# Designing a minibinder against an SseB domain protein

The target was an SseB protein N-terminal domain-containing protein from Chloroflexales.

Target sequence: MQWLDSPQAIQLPSAEVTTLMRQALTTFVLRRSAMIAALPPLSLIATPTRSSSDLTYVLFENIDGNTQRQYIITIQEESPSSWRMIVNAAPPVVGKMLLSVGKVQSFVAHFNHTGEARFEGIPVDMIFNPDEPDLEFAVLRP

Starting binder sequence: SKAFVETLYEVMMKGFRKKLRKLKKRLEESESERDRREIKEEIEEVKEAMKKLDKQYREFVRENA

All structures and outcomes here were computed, so "better" and "poorer" reflect predictions rather than measured affinities.

## 1. Positions 8, 53 and 60

The first design changed the binder's L to Y at position 8 in helix 1, with L to F at position 53 and F to L at position 60 in helix 2. L8 had rested against target F128, L53 had grazed target L42, and F60 had met target A46.

The result was a poorer predicted binder, and the starting sequence remained the template. No reliable binding arrangement emerged, and no single mutation could be blamed.

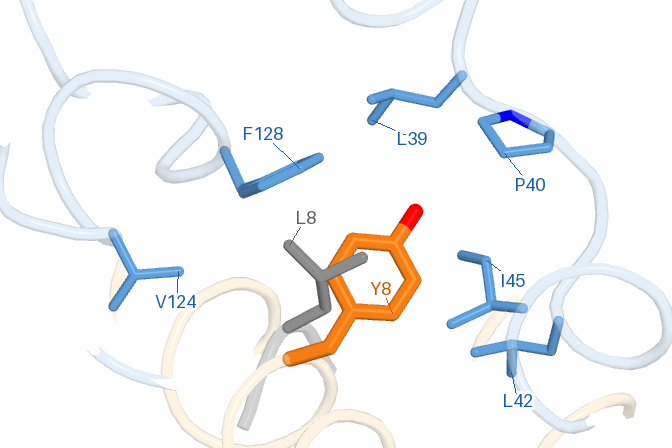
L to Y at position 8 near target L42, I45 and F128, with the old side chain gray, the new one orange and target residues blue. Here and below, any dashes link polar atoms that lie close in one sampled model; the description keeps to bonds found in a majority of the models.

## 2. Position 8

The next mutation was L to E at position 8, replacing the leucine that touched target F128.

This design was a far poorer predicted binder than the template and could not be placed with confidence. A carboxylate was probably costly to bury in such nonpolar surroundings.

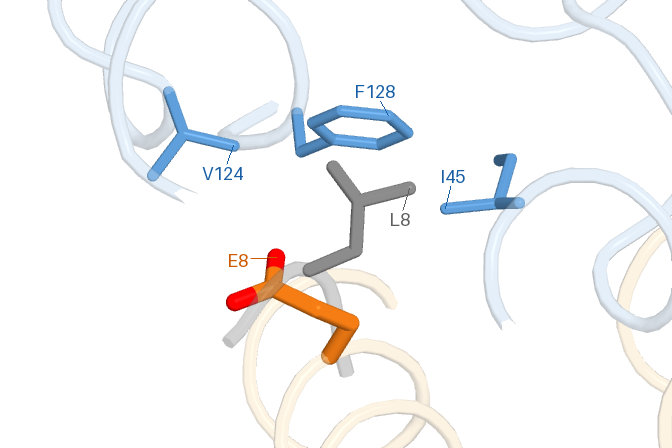
L to E at position 8, beside target I45, V124 and F128.

## 3. Position 8

The same leucine, lying against target F128, was exchanged for its isomer: L to I at position 8.

A far better predicted binder resulted, and it became the template. I8 touched target I45 and W83 as well as F128, suggesting that branching nearer the backbone fitted this hydrophobic patch. Binder V11 gained contact with target V124, binder K14 formed a salt bridge with target D125, and binder K22 settled against target D131. Near the N terminus, binder S1, A3 and F4 lost interactions with target E77, P80 and I45, respectively.

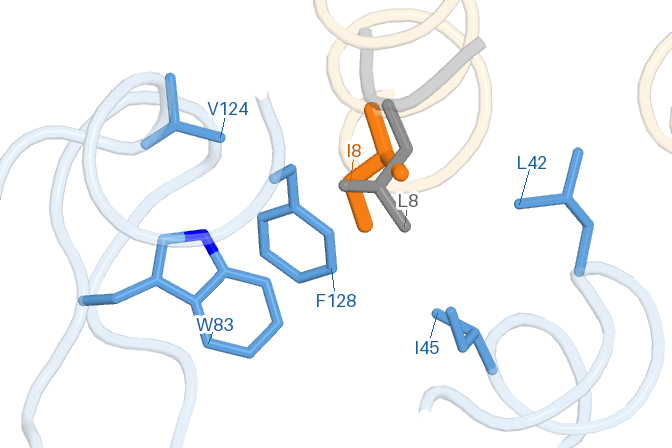
L to I at position 8, among target I45, W83 and F128.

## 4. Positions 1, 53 and 63

This design combined S to V at position 1, L to F at position 53 and E to T at position 63. S1, in the N-terminal loop, had brushed target I45 and A46. L53 lay against target L42, while E63 in helix 2 had no consistent partner.

It was a far poorer predicted binder and was set aside. F53 still met target L42, but neither V1 nor T63 held a target contact. Binder F4 regained target I45, whereas binder Q56 lost its packing and backbone hydrogen bond with target L42. The larger F53 may have displaced Q56, although its effect was not isolated.

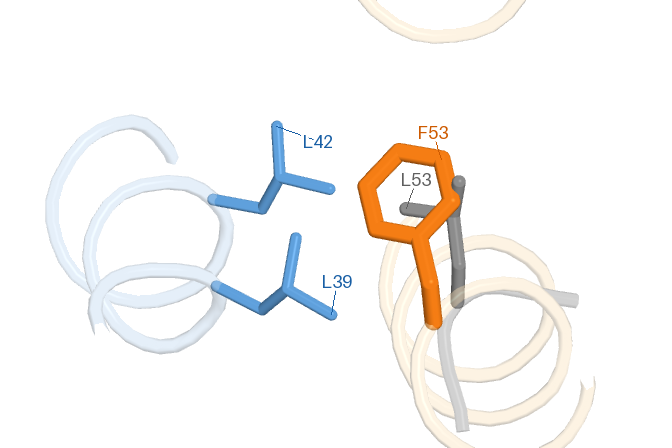
L to F at position 53, near target L39 and L42.

## 5. Position 4

Early in helix 1, F to M at position 4 replaced a ring that contacted target E77, S79, P80 and W83.

The design was a better predicted binder and took over as template. M4 touched target I45, E77 and W83. Its slender, flexible chain probably fitted beside I45 and W83 more easily than a rigid ring.

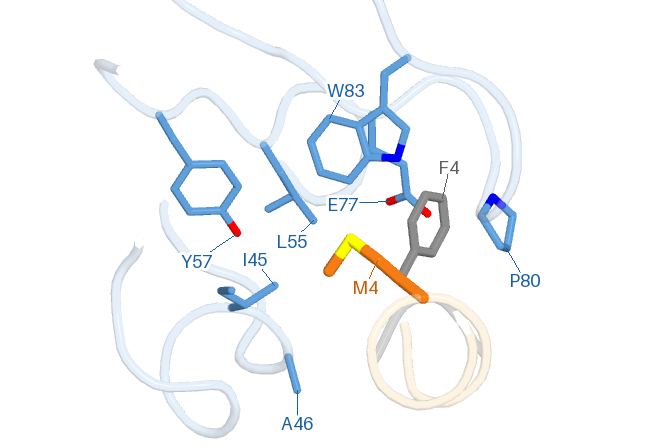
F to M at position 4, with target I45, E77, P80 and W83.

## 6. Positions 12, 19 and 53

Three mutations came together: M to K at position 12, K to Y at position 19 and L to F at position 53. In helix 1, M12 had leaned on target F128 and K19 had skimmed target P130 and D131. L53 had touched target L42.

The combination gave a far poorer predicted binder, with no dependable placement. A charge beside target F128 was one plausible cause, but either new ring could have contributed.

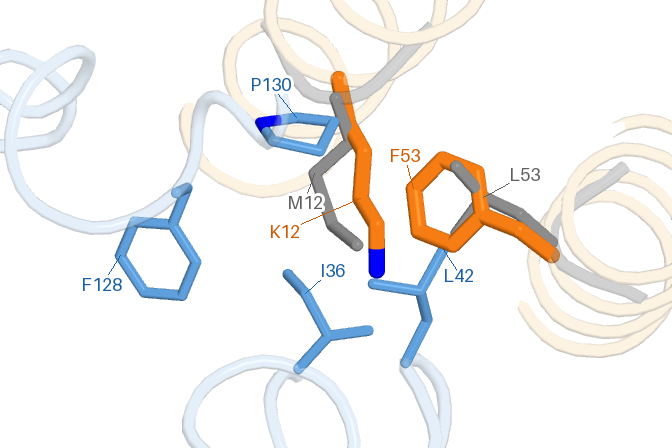
M to K at position 12 and L to F at position 53, overlaid on the template's pose near target I36, L42, F128 and P130.

## 7. Position 59

In helix 2, E to F at position 59 replaced a glutamate with no lasting target contact.

Predicted binding was about the same, and the template was kept. F59 reached target S43, but a small polar side chain presumably offered the ring little useful surface.

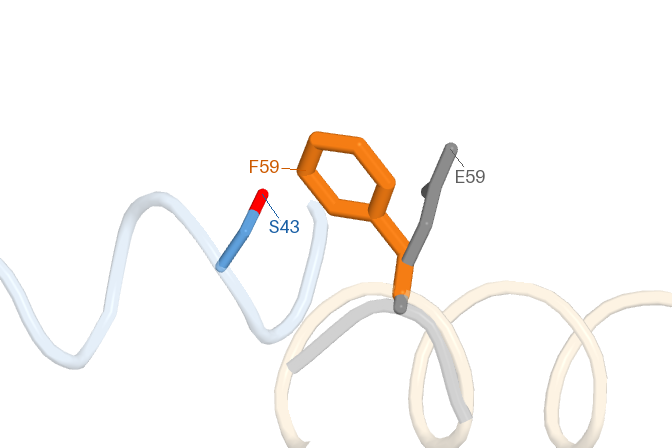
E to F at position 59, beside target S43.

## 8. Position 56

The mutation Q to R at position 56 altered a helix 2 residue that touched target P41 and L42 and hydrogen-bonded to the L42 backbone.

This made a poorer predicted binder. R56 still touched target L42, but the hydrogen bond and P41 contact disappeared, as did the contact between binder L53 and target L42. Glutamine's shorter reach apparently suited that stretch of backbone better.

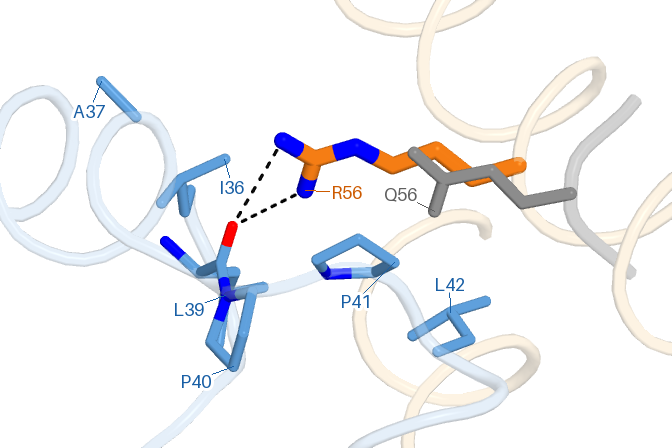
Q to R at position 56, near target P40, P41 and L42.

## 9. Positions 5, 12 and 15

Helix 1 received V to M at position 5, M to W at position 12 and G to Y at position 15. V5 had contacted target L42 and A46, M12 had met target F128, and G15 had lain just within reach of target N129, P130 and D131.

The design was a far poorer predicted binder, and its position on the target was uncertain. All three residues grew, so crowding was a likely explanation.

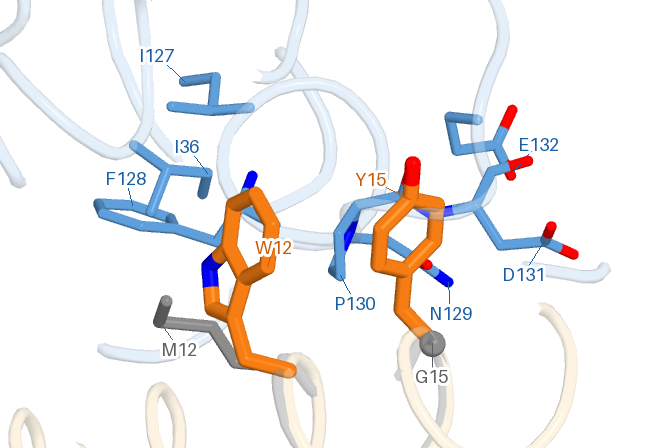
M to W at position 12 and G to Y at position 15, overlaid on the template's pose near target I36 and F128 through D131.

## 10. Position 8

With I to F at position 8, an aromatic ring replaced the isoleucine that touched target W83 and F128 in this template.

The outcome was a far poorer predicted binder. Yet F8 contacted target I45, W83 and F128, and binder F16 gained target I36, although binder Q56 lost target P41. These contacts did not explain so large a decline; the ring may have fitted the patch awkwardly.

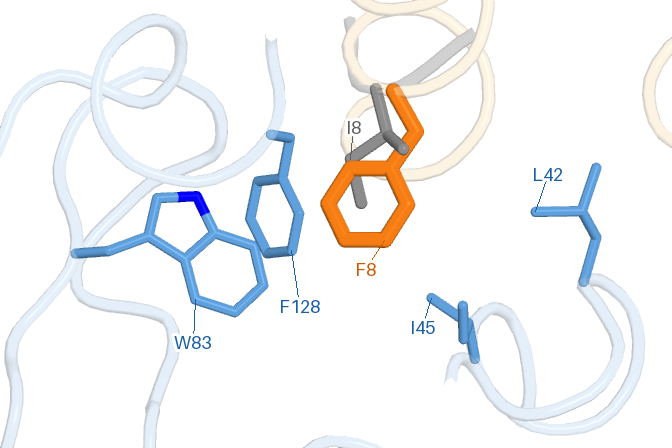
I to F at position 8, among target L42, I45, W83 and F128.

## 11. Positions 4, 8 and 22

This design carried M to L at position 4, I to A at position 8 and K to P at position 22. M4 had touched target I45, E77 and W83, I8 had met target W83 and F128, and K22 had formed a salt bridge with target D131.

It proved a far poorer predicted binder, without a credible bound structure. Alanine probably left the hydrophobic patch underfilled, while proline removed a charge and may have distorted helix 1. Their effects could not be separated from that of L4.

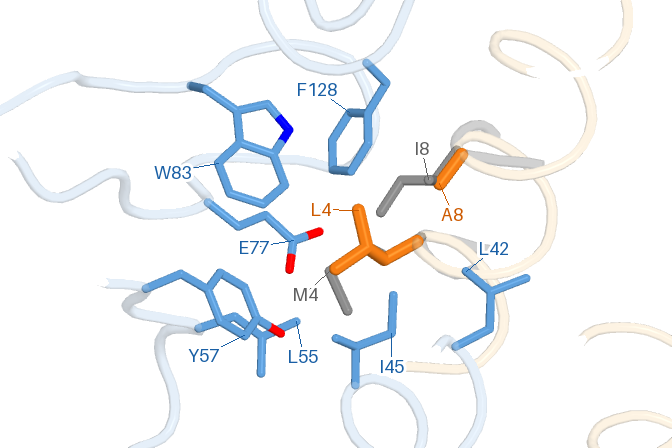
M to L at position 4 and I to A at position 8, near target I45, E77, W83 and F128.

## 12. Positions 4, 16 and 19

The mutations were M to Y at position 4, F to V at position 16 and K to Y at position 19, all in helix 1. M4 had adjoined target I45, E77 and W83, F16 had rested on target P130, and K19 had lightly touched target P130 and D131.

Against the template, this was a far poorer predicted binder, with no trustworthy placement. Added bulk at position 4 or loss of the ring at position 16 could have contributed.

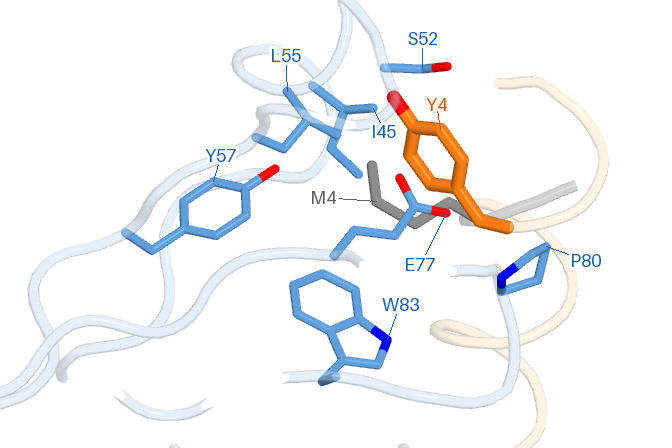
M to Y at position 4, with target I45, E77, P80 and W83.

## 13. Positions 14, 16 and 59

Here K to R at position 14 accompanied F to Y at position 16 and E to F at position 59. K14 had paired with target D125, F16 had touched target P130, and E59 had lacked a regular partner.

The design was a better predicted binder, and all three mutations entered the template. R14 kept the salt bridge, Y16 stayed on target P130, and F59 only grazed target S43. Such similar contacts left the gain unexplained, and F59 alone had earlier made little difference.

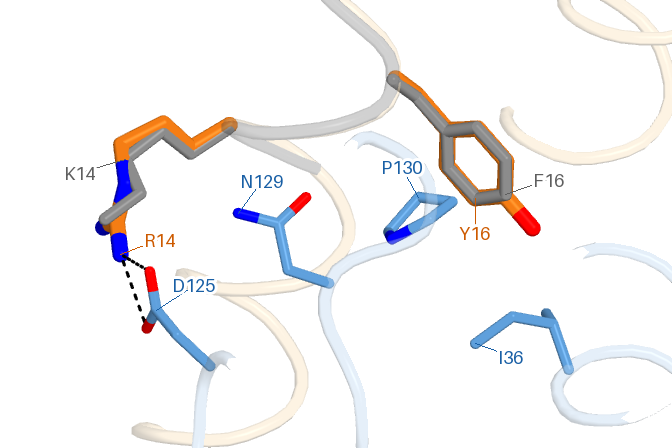
K to R at position 14 and F to Y at position 16, near target D125 and P130.

## 14. Position 16

The mutation Y to W at position 16 enlarged the ring resting on target P130.

The result was a comparable predicted binder, so the template retained tyrosine. W16 touched target I36 as well as P130, while binder K19 lost its contact with P130. The gain and loss may have cancelled.

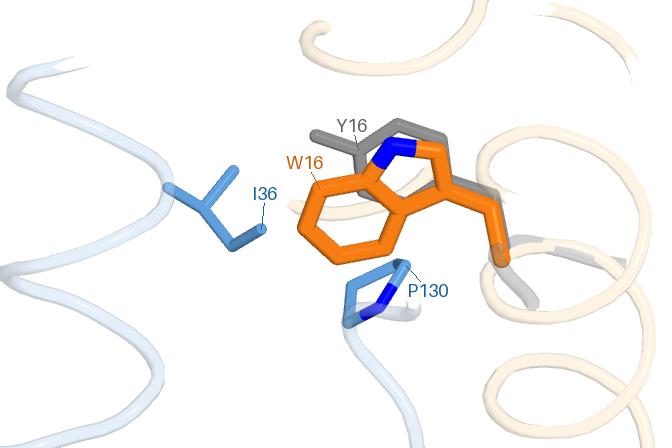
Y to W at position 16, beside target I36 and P130.

## 15. Position 11

In helix 1, V to Q at position 11 replaced a valine nestled among target V124, D125, F128 and N129.

This yielded a far poorer predicted binder. Q11 retained only target D125. Binder T7, Y9 and Q56 lost target P80, L42 and P41, respectively, while binder M4 gained target P80 and binder V5 gained target I45. The longer, polar side chain probably fitted badly and shifted the binder.

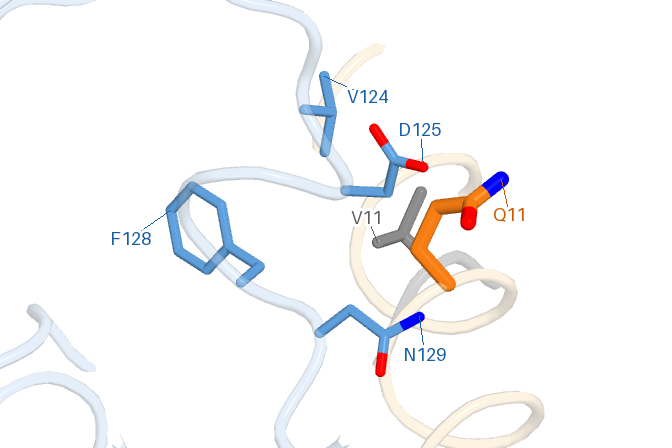
V to Q at position 11, among target V124, D125, F128 and N129.

## 16. Position 14

The mutation R to A at position 14 removed the helix 1 side chain that formed a salt bridge with target D125.

Predicted binding was essentially unchanged, and the template kept arginine. A14 made no persistent target contact, suggesting that the bridge contributed little, as is common for ion pairs exposed to water.

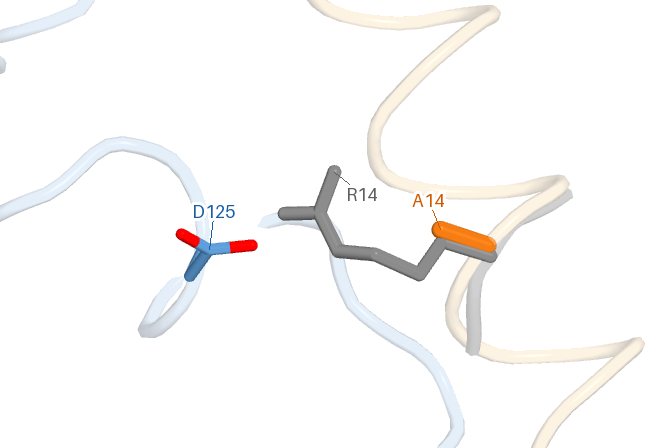
R to A at position 14, beside target D125.

## What the predictions favored

Design 13 was the best overall and a far better predicted binder than the start. It carried the new residues M4, I8, R14, Y16 and F59, and its interface was modelled with confidence.

Final binder sequence: SKAMVETIYEVMMRGYRKKLRKLKKRLEESESERDRREIKEEIEEVKEAMKKLDKQYRFFVRENA

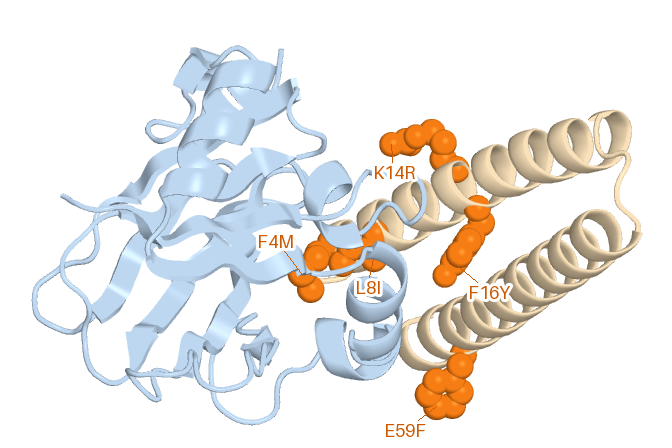
The final complex, with the target pale blue, the binder pale orange and side chains that differ from the start as orange spheres.

The predictions favored a closely fitted nonpolar face on binder helix 1: isoleucine at position 8 against target W83 and F128, flexible methionine at position 4 beside target I45 and W83, and compact valine at position 11 against target V124 and F128. On helix 2, glutamine at position 56, hydrogen-bonded to the target L42 backbone, was preferred to arginine. Binder M12 on target F128 and K22 on target D131 also persisted, though neither was tested alone.

The edges were more tolerant. Binder position 16 accepted tyrosine or tryptophan against target P130, and single mutations at positions 14 and 59 mattered little. The predictions disfavored a negative charge or an aromatic ring at position 8, a longer polar side chain at position 11 and, less certainly, combinations that added bulk at positions 12, 15, 19 or 53.